# Designing a minibinder for SAP18

A tryptophan, carried on a loop just before a helix, offers its broad aromatic ring at this site on histone deacetylase complex subunit SAP18 from Heterotrichida.

The target sequence, possibly one domain of the protein: MDRRRIDRKKTCPLLLRVFWKEEQEISPESLKNRGNELEQDEVRLYTWKDATFREIADMLKEHIPGTRRKNAELNFYFIRPNLEGGLERKDIGTVNTIKRGEVDFMTLNQLRFVTGDYLGLTIKYTWNNLKDLYSV

The starting 86-residue minibinder: MEELALKLIREYAKGKLSESKIKKIASFLLELKEKGIFKNKPTFKVKLVRFAAKNGYDDETRDIFDNAAAAFAKEVLKKEAEEENN

Folding the sequences together gives this model.
């Protein structure tokens, strides 16, 4: 029984800052000196702590065309403050655009999201034919 | 190489794409070849995804596009490898 359900009609949504790249990882250092400048690699979502990562992936479809791509792998991780005054990456897992998986049902609350955390996303595209190009 | 690109796209399309769309895809693939993009798998994947999205391709067209693009890139990379070994 989930006793931490949110009454979304009575709760102000939180700001989830999502930083994303296609086929590339986001380093914590690249975000350390980031200002408020608009970048093509940031999406701001308004949601609640009971949001699952499947729900987050679905919300991203309105912002990032690659998250609608068949059999894409959405690799999520937090970039959050560490005890030494810097930023560290904390892996979450993968949501596939077609296949269901364990991460689909994880929530921000279960993963202890707090104000100041960034959500990192690396989108990886999979094509069977492209495996043949690079398997030599 | 334009003739190879058109041939491959037509083979995968099986009559389901207009000539205008076939020529647009061929022109795009020739641009990627000229820029050496096929040697960079992550960049190639990104460019295919963005082109399909920009043009609003449905799932059927996207499958044709992806397959034709992969086949063309394979032939280009094969020929370039043969030329480098001379």
């Amino acid at each position: 029984m989930d006793r931490r359900r949110i009454d979304r009609k009575k709760t102000c949504p939180l700001l989830l800052r999502v930083f994303w790249k296609e086929e590339q990882e986001i380093s914590p250092e690249s975000l350390k000196n980031r200002g408020n400048e608009l970048e093509q690699d940031e999406v701001r979502l308004y949601t609640w702590k009971d949001a699952t990562f499947r729900e987050i992936a679905d919300m991203l479809k309105e912002h990032i065309p690659g998250t609608r791509r068949k059999n894409a792998e959405l690799n999520f991780y937090f970039i959050r403050p560490n005890l030494e005054g810097g930023l560290e990456r904390k892996d979450i897992g993968t949501v596939n655009t077609i296949k269901r998986g364990e991460v689909d049902f994880m929530t921000l609350n279960q993963l202890r999201f707090v104000t100041g955390d960034y959500l990192g996303l690396t989108i990886k595209y999979t094509w069977n034919n492209l495996k043949d190009l690079y398997s030599v | 190489m334009e003739e190879l690109a058109l041939k491959l796209i037509r083979e995968y399309a099986k009559g389901k794409l207009s000539e205008s769309k076939i020529k647009k895809i061929a022109s795009f693939l020739l641009e990627l070849k000229e820029k050496g993009i096929f040697k960079n798998k992550p960049t190639f994947k990104v460019k295919l995804v963005r082109f399909a999205a920009k043009n609003g391709y449905d799932d059927e067209t996207r499958d044709i596009f992806d397959n034709a693009a992969a086949a063309f890139a394979k032939e280009v990379l094969k020929k370039e490898a043969e030329e480098e070994n001379n």

That tryptophan is the target's Trp127, and the binder faces it with helices 3 and 4. All structures and binding changes here are computed, not measured. Each step alters the running best; substituted residues belong to the binder, and the residues they touch belong to the target.

## Step 1: A52V and R62E

Problem: Ala52 in helix 3 grazes the target's Arg69, while Arg62 in helix 4 lies against it, positive beside positive. What do valine and glutamate do?

Solution: The modelled interaction gets much stronger, and both substitutions are kept. Glu62 forms a salt bridge with Arg69, while Val52 makes no lasting contact. Turning repulsion into attraction is the likely reason, though neither change is tested alone.

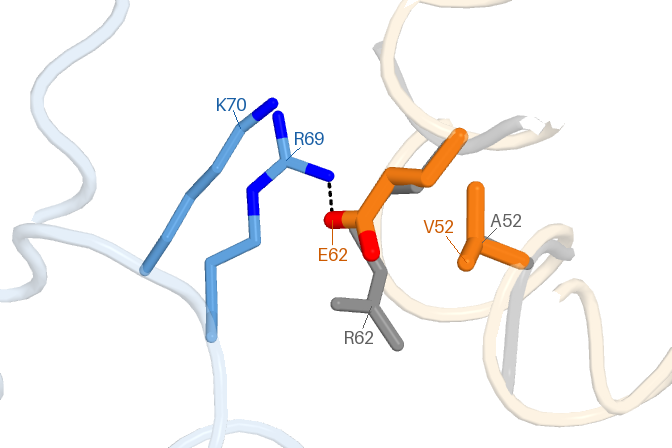
R62E and A52V near Arg69 and Lys70, with old side chains gray, new ones orange and target residues blue. Throughout, dashed lines are the polar contacts of just the one model drawn; the description keeps to bonds found in a majority of the models.

## Step 2: K45Y

Problem: Lys45 in helix 3 forms a salt bridge with Glu23, hydrogen-bonds to Tyr125's backbone and touches Leu130. How does tyrosine compare?

Solution: Binding is far less likely, by the model, so lysine stays. The ring rests against Tyr125, Trp127 and Leu130, apparently poor compensation for losing both polar bonds.

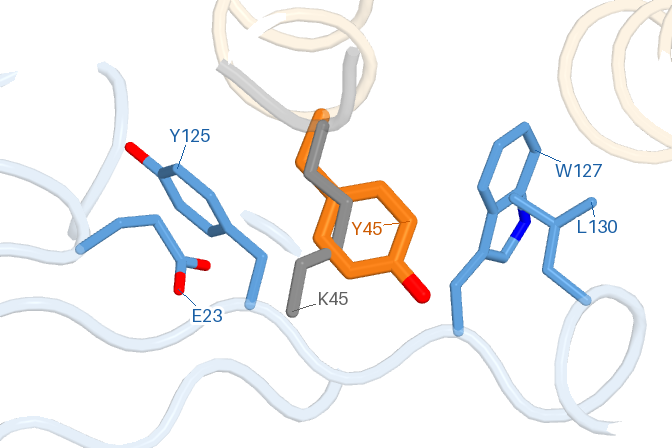
K45Y with target Glu23, Tyr125, Trp127 and Leu130.

## Step 3: V49L

Problem: Val49 in helix 3 sits against Arg69 and Tyr125. What follows from a change to leucine?

Solution: The modelled interaction gets much weaker, and valine remains. The variant cannot be placed reliably, so crowding by the longer side chain is only a guess.

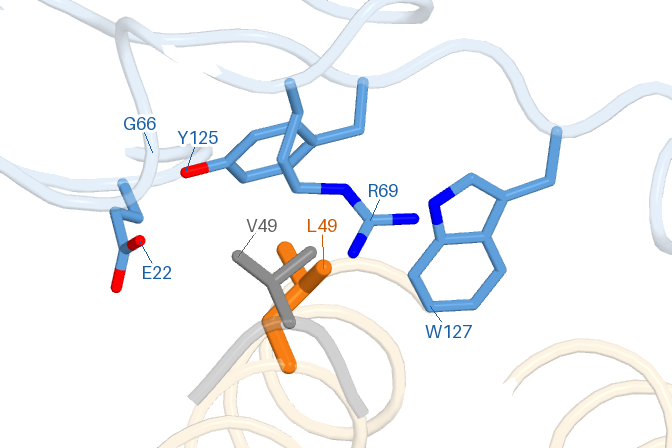
V49L near target Arg69, Tyr125 and Trp127.

## Step 4: A53H and D66H

Problem: Ala53 in helix 3 touches Pro65. Asp66 in helix 4 forms a salt bridge with Arg69 and leans on Trp127. What if both become histidine?

Solution: Predicted binding weakens sharply, and neither is kept. His53 still touches Pro65, and His66 hydrogen-bonds with Trp127 and Asn129. The lost salt bridge may outweigh these bonds, although His53 could share the blame.

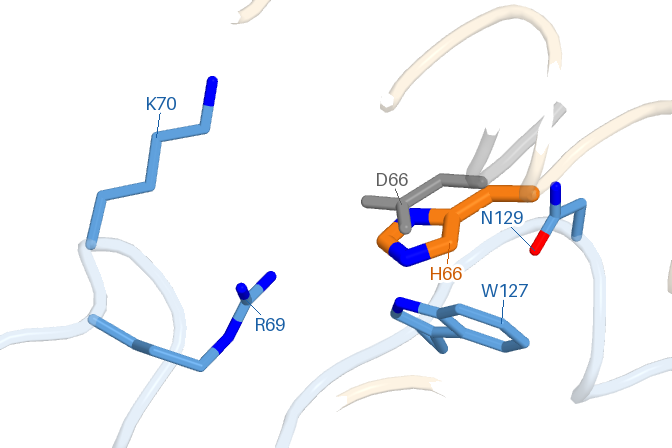
D66H with target Arg69, Lys70, Trp127 and Asn129.

## Step 5: K45L and E62W

Problem: Lys45 and Glu62 pair with the opposite charges of Glu23 and Arg69. How do hydrophobic replacements fare?

Solution: The model finds binding much less likely, and the pair is dropped. Leu45 touches Tyr125 and Trp127, and Trp62 lies along Arg69. Both salt bridges disappear, which probably explains the decline.

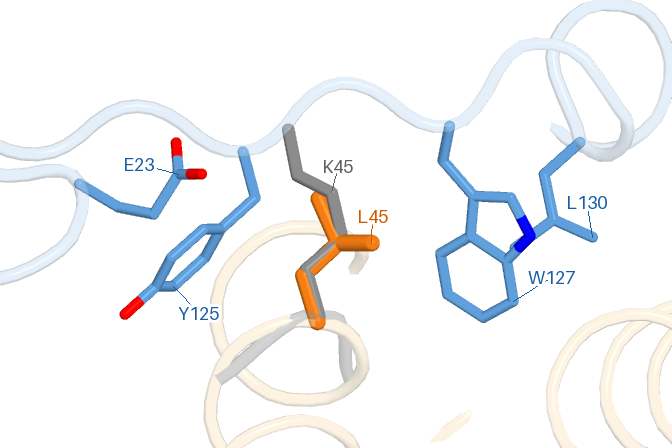
K45L with target Glu23, Tyr125, Trp127 and Leu130.

## Step 6: D66F

Problem: Asp66 meets both charged Arg69 and aromatic Trp127. What does phenylalanine do here?

Solution: The modelled interaction gets weaker, so aspartate stays. Phe66 touches Trp127 but cannot form the salt bridge. The binder's Asp59 gains one with Lys70, while helix 3 loses some packing, suggesting an unfavorable shift in fit.

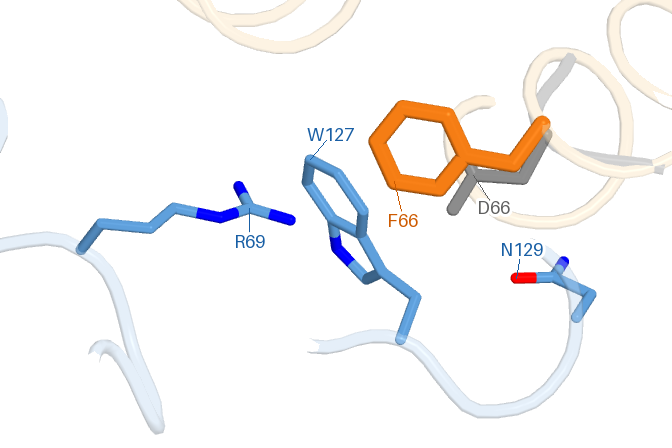
D66F near target Arg69, Trp127 and Asn129, with the old binder laid onto the new pose.

## Step 7: D66N

Problem: Asparagine has nearly the shape of Asp66 without the charge that pairs with Arg69. Does that matter?

Solution: By the model, binding becomes far less likely, and the change is discarded. Asn66 keeps the Trp127 contact but loses the salt bridge, and the binder's Asp59 again pairs with Lys70. Charge at position 66 seems important, though the contacts do not explain why asparagine costs more than phenylalanine.

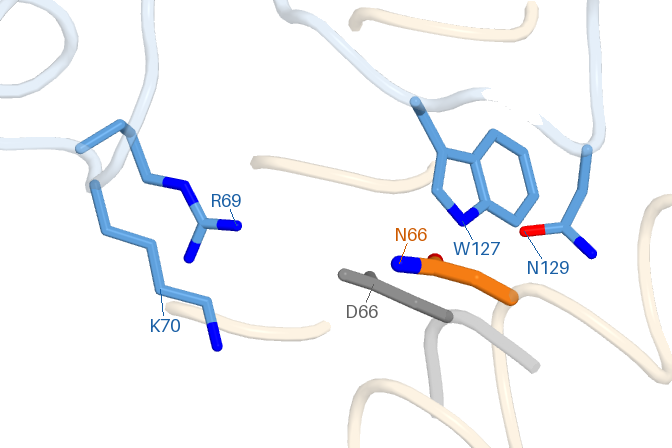
D66N with target Arg69, Lys70, Trp127 and Asn129.

## Step 8: K35E and F65L

Problem: Neither Lys35 in helix 2 nor Phe65 in helix 4 consistently touches the target. What comes of glutamate and leucine?

Solution: The modelled interaction gets stronger, and both join the running best. Neither new residue makes a lasting contact, although the binder's Lys41 now reaches Leu130. The contacts leave this gain largely unexplained.

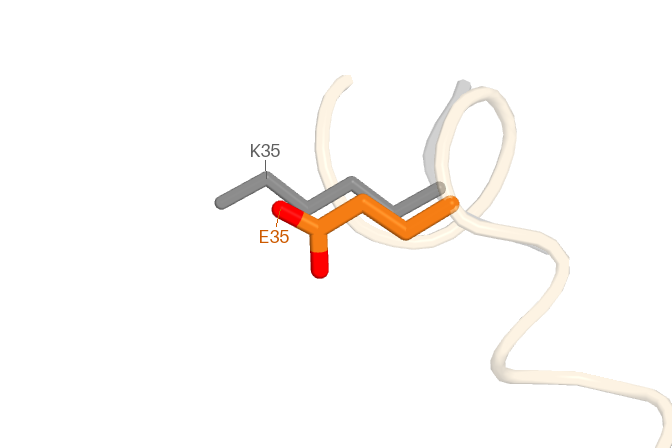
K35E, with no target residue close enough to draw.

## Step 9: P42K and D66F

Problem: Pro42 in helix 3 touches Glu23, and Asp66 now pairs with both Arg69 and Lys70. What do lysine and phenylalanine bring?

Solution: Predicted binding is much weaker, and neither is retained. Lys42 touches Glu23 without a salt bridge, and Phe66 keeps only Trp127. The binder's Asp63 also loses its bridge to Lys70, so reduced charge pairing is a plausible cause.

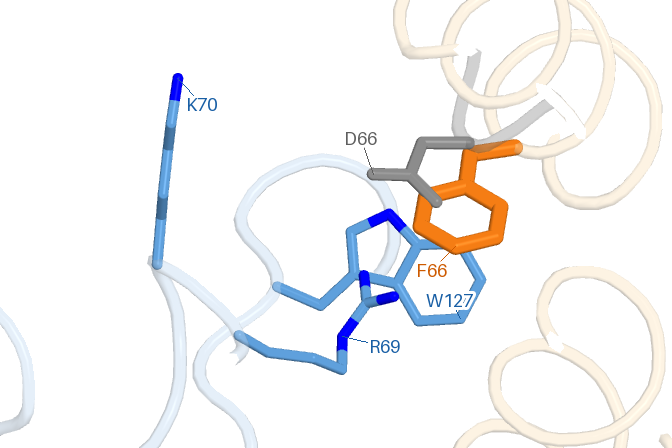
D66F with target Arg69, Lys70 and Trp127.

## Step 10: N40I and K45L

Problem: Asn40, in a loop, brushes Tyr134. Lys45 bonds with Glu23 and Tyr125 while lying against Trp127 and Leu130. What if both turn hydrophobic?

Solution: The variant is far less likely to bind, by the model, and is set aside. Its position on the target is uncertain, but leucine cannot supply lysine's polar bonds, a possible cause shared with step 5.

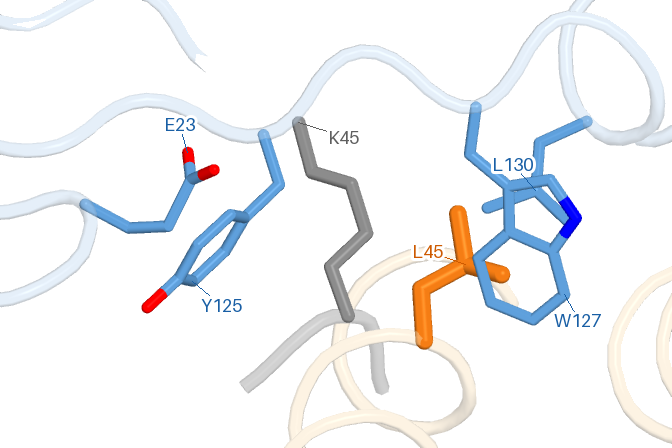
K45L near target Glu23, Tyr125 and Trp127, with the variant laid onto the earlier design's pose.

## Step 11: K45G and R50K

Problem: In helix 3, Lys45 and Arg50 form salt bridges with Glu23 and Glu22, respectively. How do glycine and lysine compare?

Solution: The modelled interaction weakens greatly, leaving the running best unchanged. No dependable arrangement emerges. Glycine removes the side chain and tends to loosen helices, either of which could contribute; the effect of R50K cannot be separated.

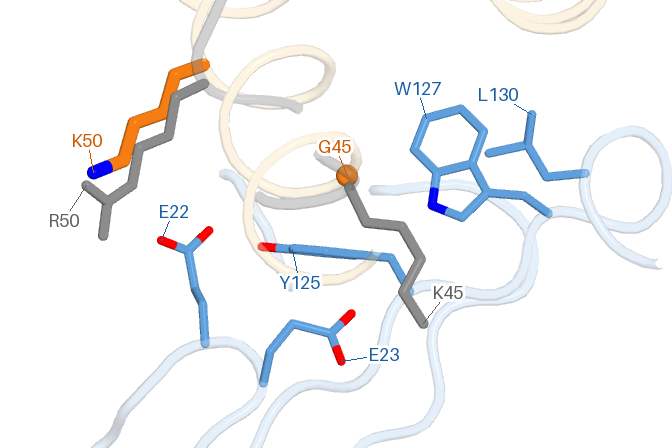
K45G and R50K near target Glu22, Glu23, Tyr125 and Trp127.

## Step 12: F44H and R50K

Problem: Phe44 in helix 3 nestles against Trp127 and Leu130, while Arg50 pairs with Glu22. What happens with histidine and lysine?

Solution: Binding is predicted to be much less likely, and both are dropped. The new contacts are unclear. Histidine may be too polar for this hydrophobic patch, or lysine may pair less well with Glu22.

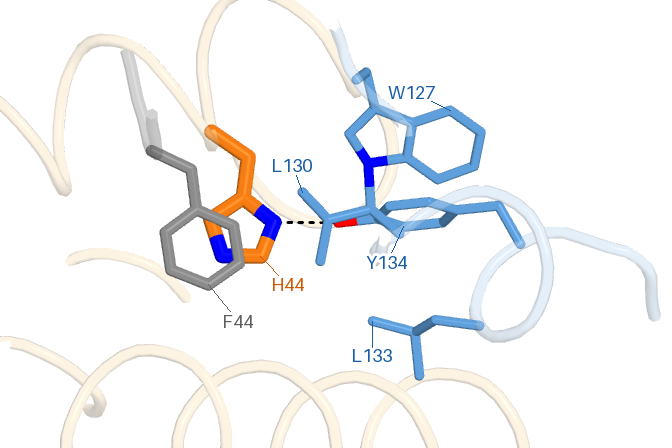
F44H with target Trp127, Leu130, Leu133 and Tyr134.

## Step 13: L48M

Problem: Leu48 in helix 3 rests on Trp127. What does unbranched methionine change?

Solution: The modelled interaction gets stronger, and Met48 is carried forward. It still touches Trp127, which gains a contact with the binder's Val49 and a backbone hydrogen bond with its Lys45, but loses contact with its Phe44. Methionine's flexibility may let the helix settle better against the ring.

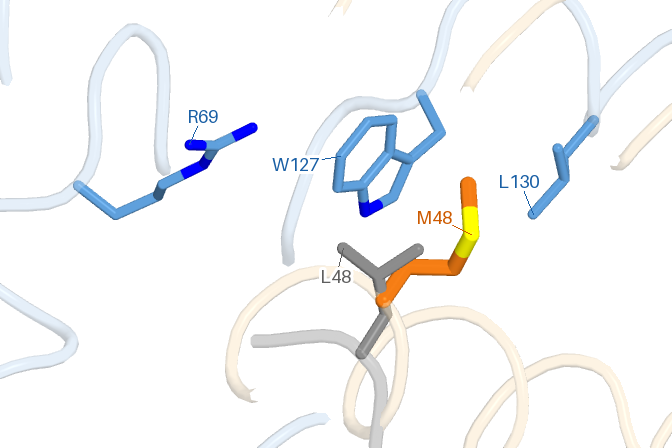
L48M with target Arg69, Trp127 and Leu130.

## Step 14: K41V and D66N

Problem: Lys41 in helix 3 touches Tyr134. Asp66 now lies against Trp127 and hydrogen-bonds to the backbone of Asn128 and Asn129. How do valine and asparagine fare?

Solution: Predicted binding gets far weaker, and neither stays. Val41 touches Leu130 and Tyr134, while Asn66 trades its predecessor's bonds for a backbone hydrogen bond with Trp127. Aspartate may be the better partner for backbone NH groups, though K41V could also contribute.

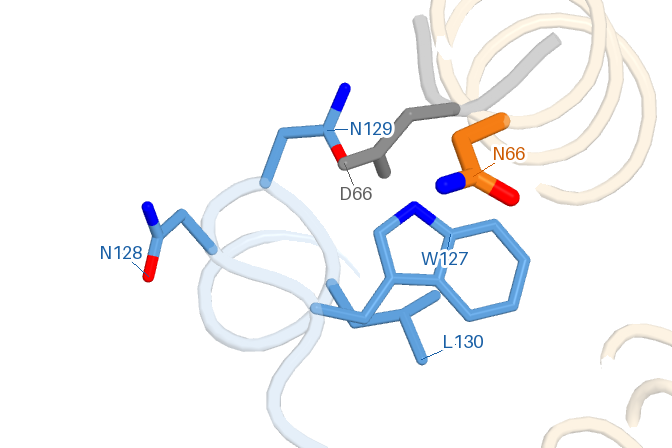
D66N with target Trp127, Asn128, Asn129 and Leu130.

## Step 15: V46E and E62G

Problem: Val46 in helix 3 touches Glu22, Glu23 and Tyr125, and Glu62 pairs with Arg69 and Lys70. What do glutamate and glycine do?

Solution: The model makes binding far less likely, so both are discarded. It offers no trustworthy placement. Putting an acid beside two target acids while removing a partner for two bases is a likely explanation.

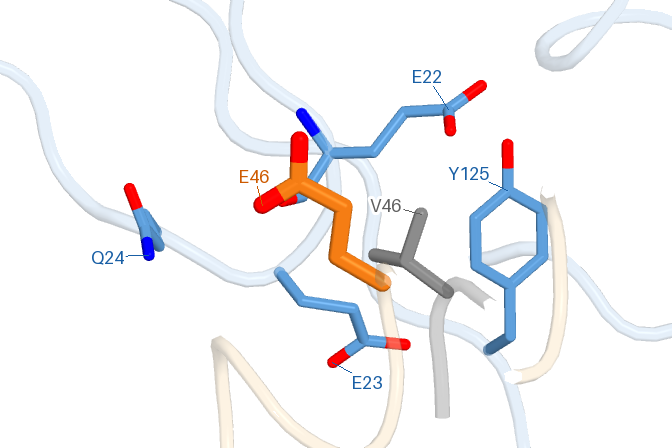
V46E with target Glu22, Glu23, Gln24 and Tyr125.

## Step 16: K45Q and D66E

Problem: Lys45 bonds with Glu23, Tyr125 and Trp127, and Asp66 with Asn128 and Asn129. What follows when both replacements remain polar?

Solution: The modelled interaction gets much weaker, and the running best stands. Glu66 preserves aspartate's contacts. Gln45 hydrogen-bonds to Glu23 but loses the salt bridge and the Tyr125 bond, which points toward position 45 without isolating it.

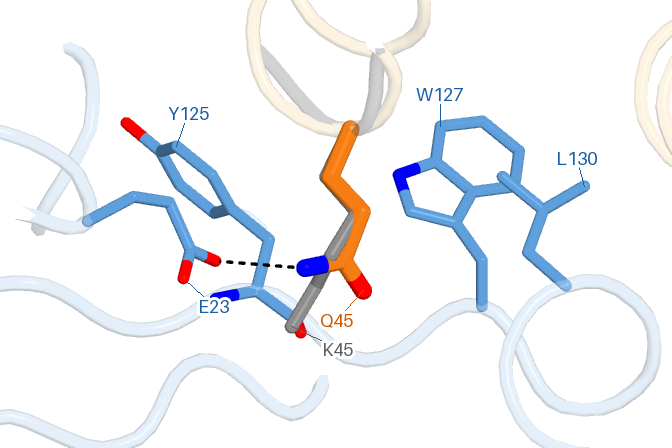
K45Q with target Glu23, Tyr125, Trp127 and Leu130.

## Step 17: K45V and D66M

Problem: Besides making polar bonds, Lys45 and Asp66 both touch Trp127. How do valine and methionine serve?

Solution: Binding becomes much less likely in the model, and neither is adopted. Both still touch Trp127, but the polar bonds vanish, suggesting that packing alone is insufficient.

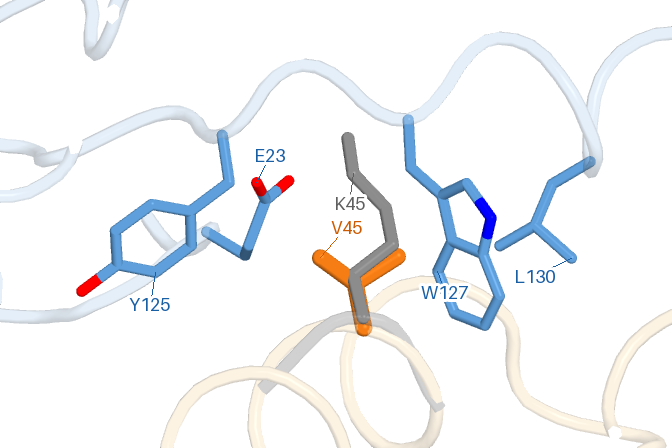
K45V with target Glu23, Tyr125, Trp127 and Leu130.

## Step 18: M48L and V49I

Problem: Met48 touches Trp127, and Val49 sits among Arg69, Tyr125 and Trp127. What results from leucine and isoleucine?

Solution: The modelled interaction is far weaker, so both are dropped. No reliable complex emerges. Reversing step 13 probably costs something, and isoleucine, like leucine before it, may be too large for position 49.

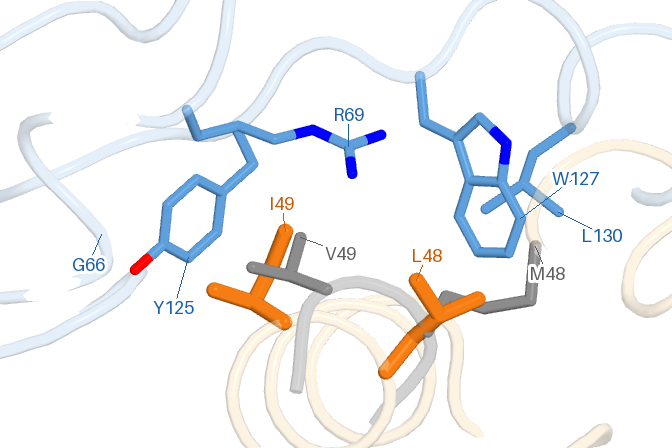
V49I and M48L near target Arg69, Tyr125, Trp127 and Leu130.

## What the target wants

The overall best comes from step 13. It carries K35E, L48M, A52V, R62E and F65L, and its modelled interaction is much stronger than the starting design's.

Its sequence: MEELALKLIREYAKGKLSESKIKKIASFLLELKEEGIFKNKPTFKVKMVRFVAKNGYDDETEDILDNAAAAFAKEVLKKEAEEENN

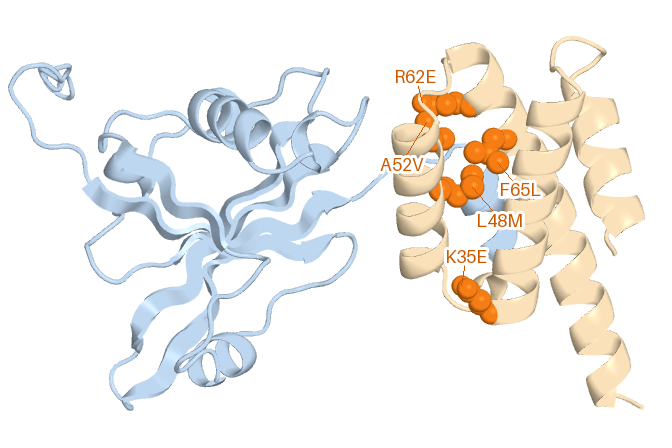
The final complex, with the target pale blue, the binder pale orange and substituted side chains as orange spheres.

Around the target's Trp127, the predictions favor closely fitted hydrophobic side chains: methionine at binder position 48, valine rather than a larger residue at 49 and, less certainly, phenylalanine at 44.

They also favor matched charges. Binder position 45 needs lysine to engage both Glu23 and Tyr125's backbone, while Arg50 pairs with Glu22. Position 62 suits glutamate, facing Arg69 and Lys70, and position 66 suits aspartate, which meets either those bases or the backbone of Asn128 and Asn129. By the model, a binder should avoid placing like charges together, neutralizing these polar anchors or exchanging them for hydrophobic bulk.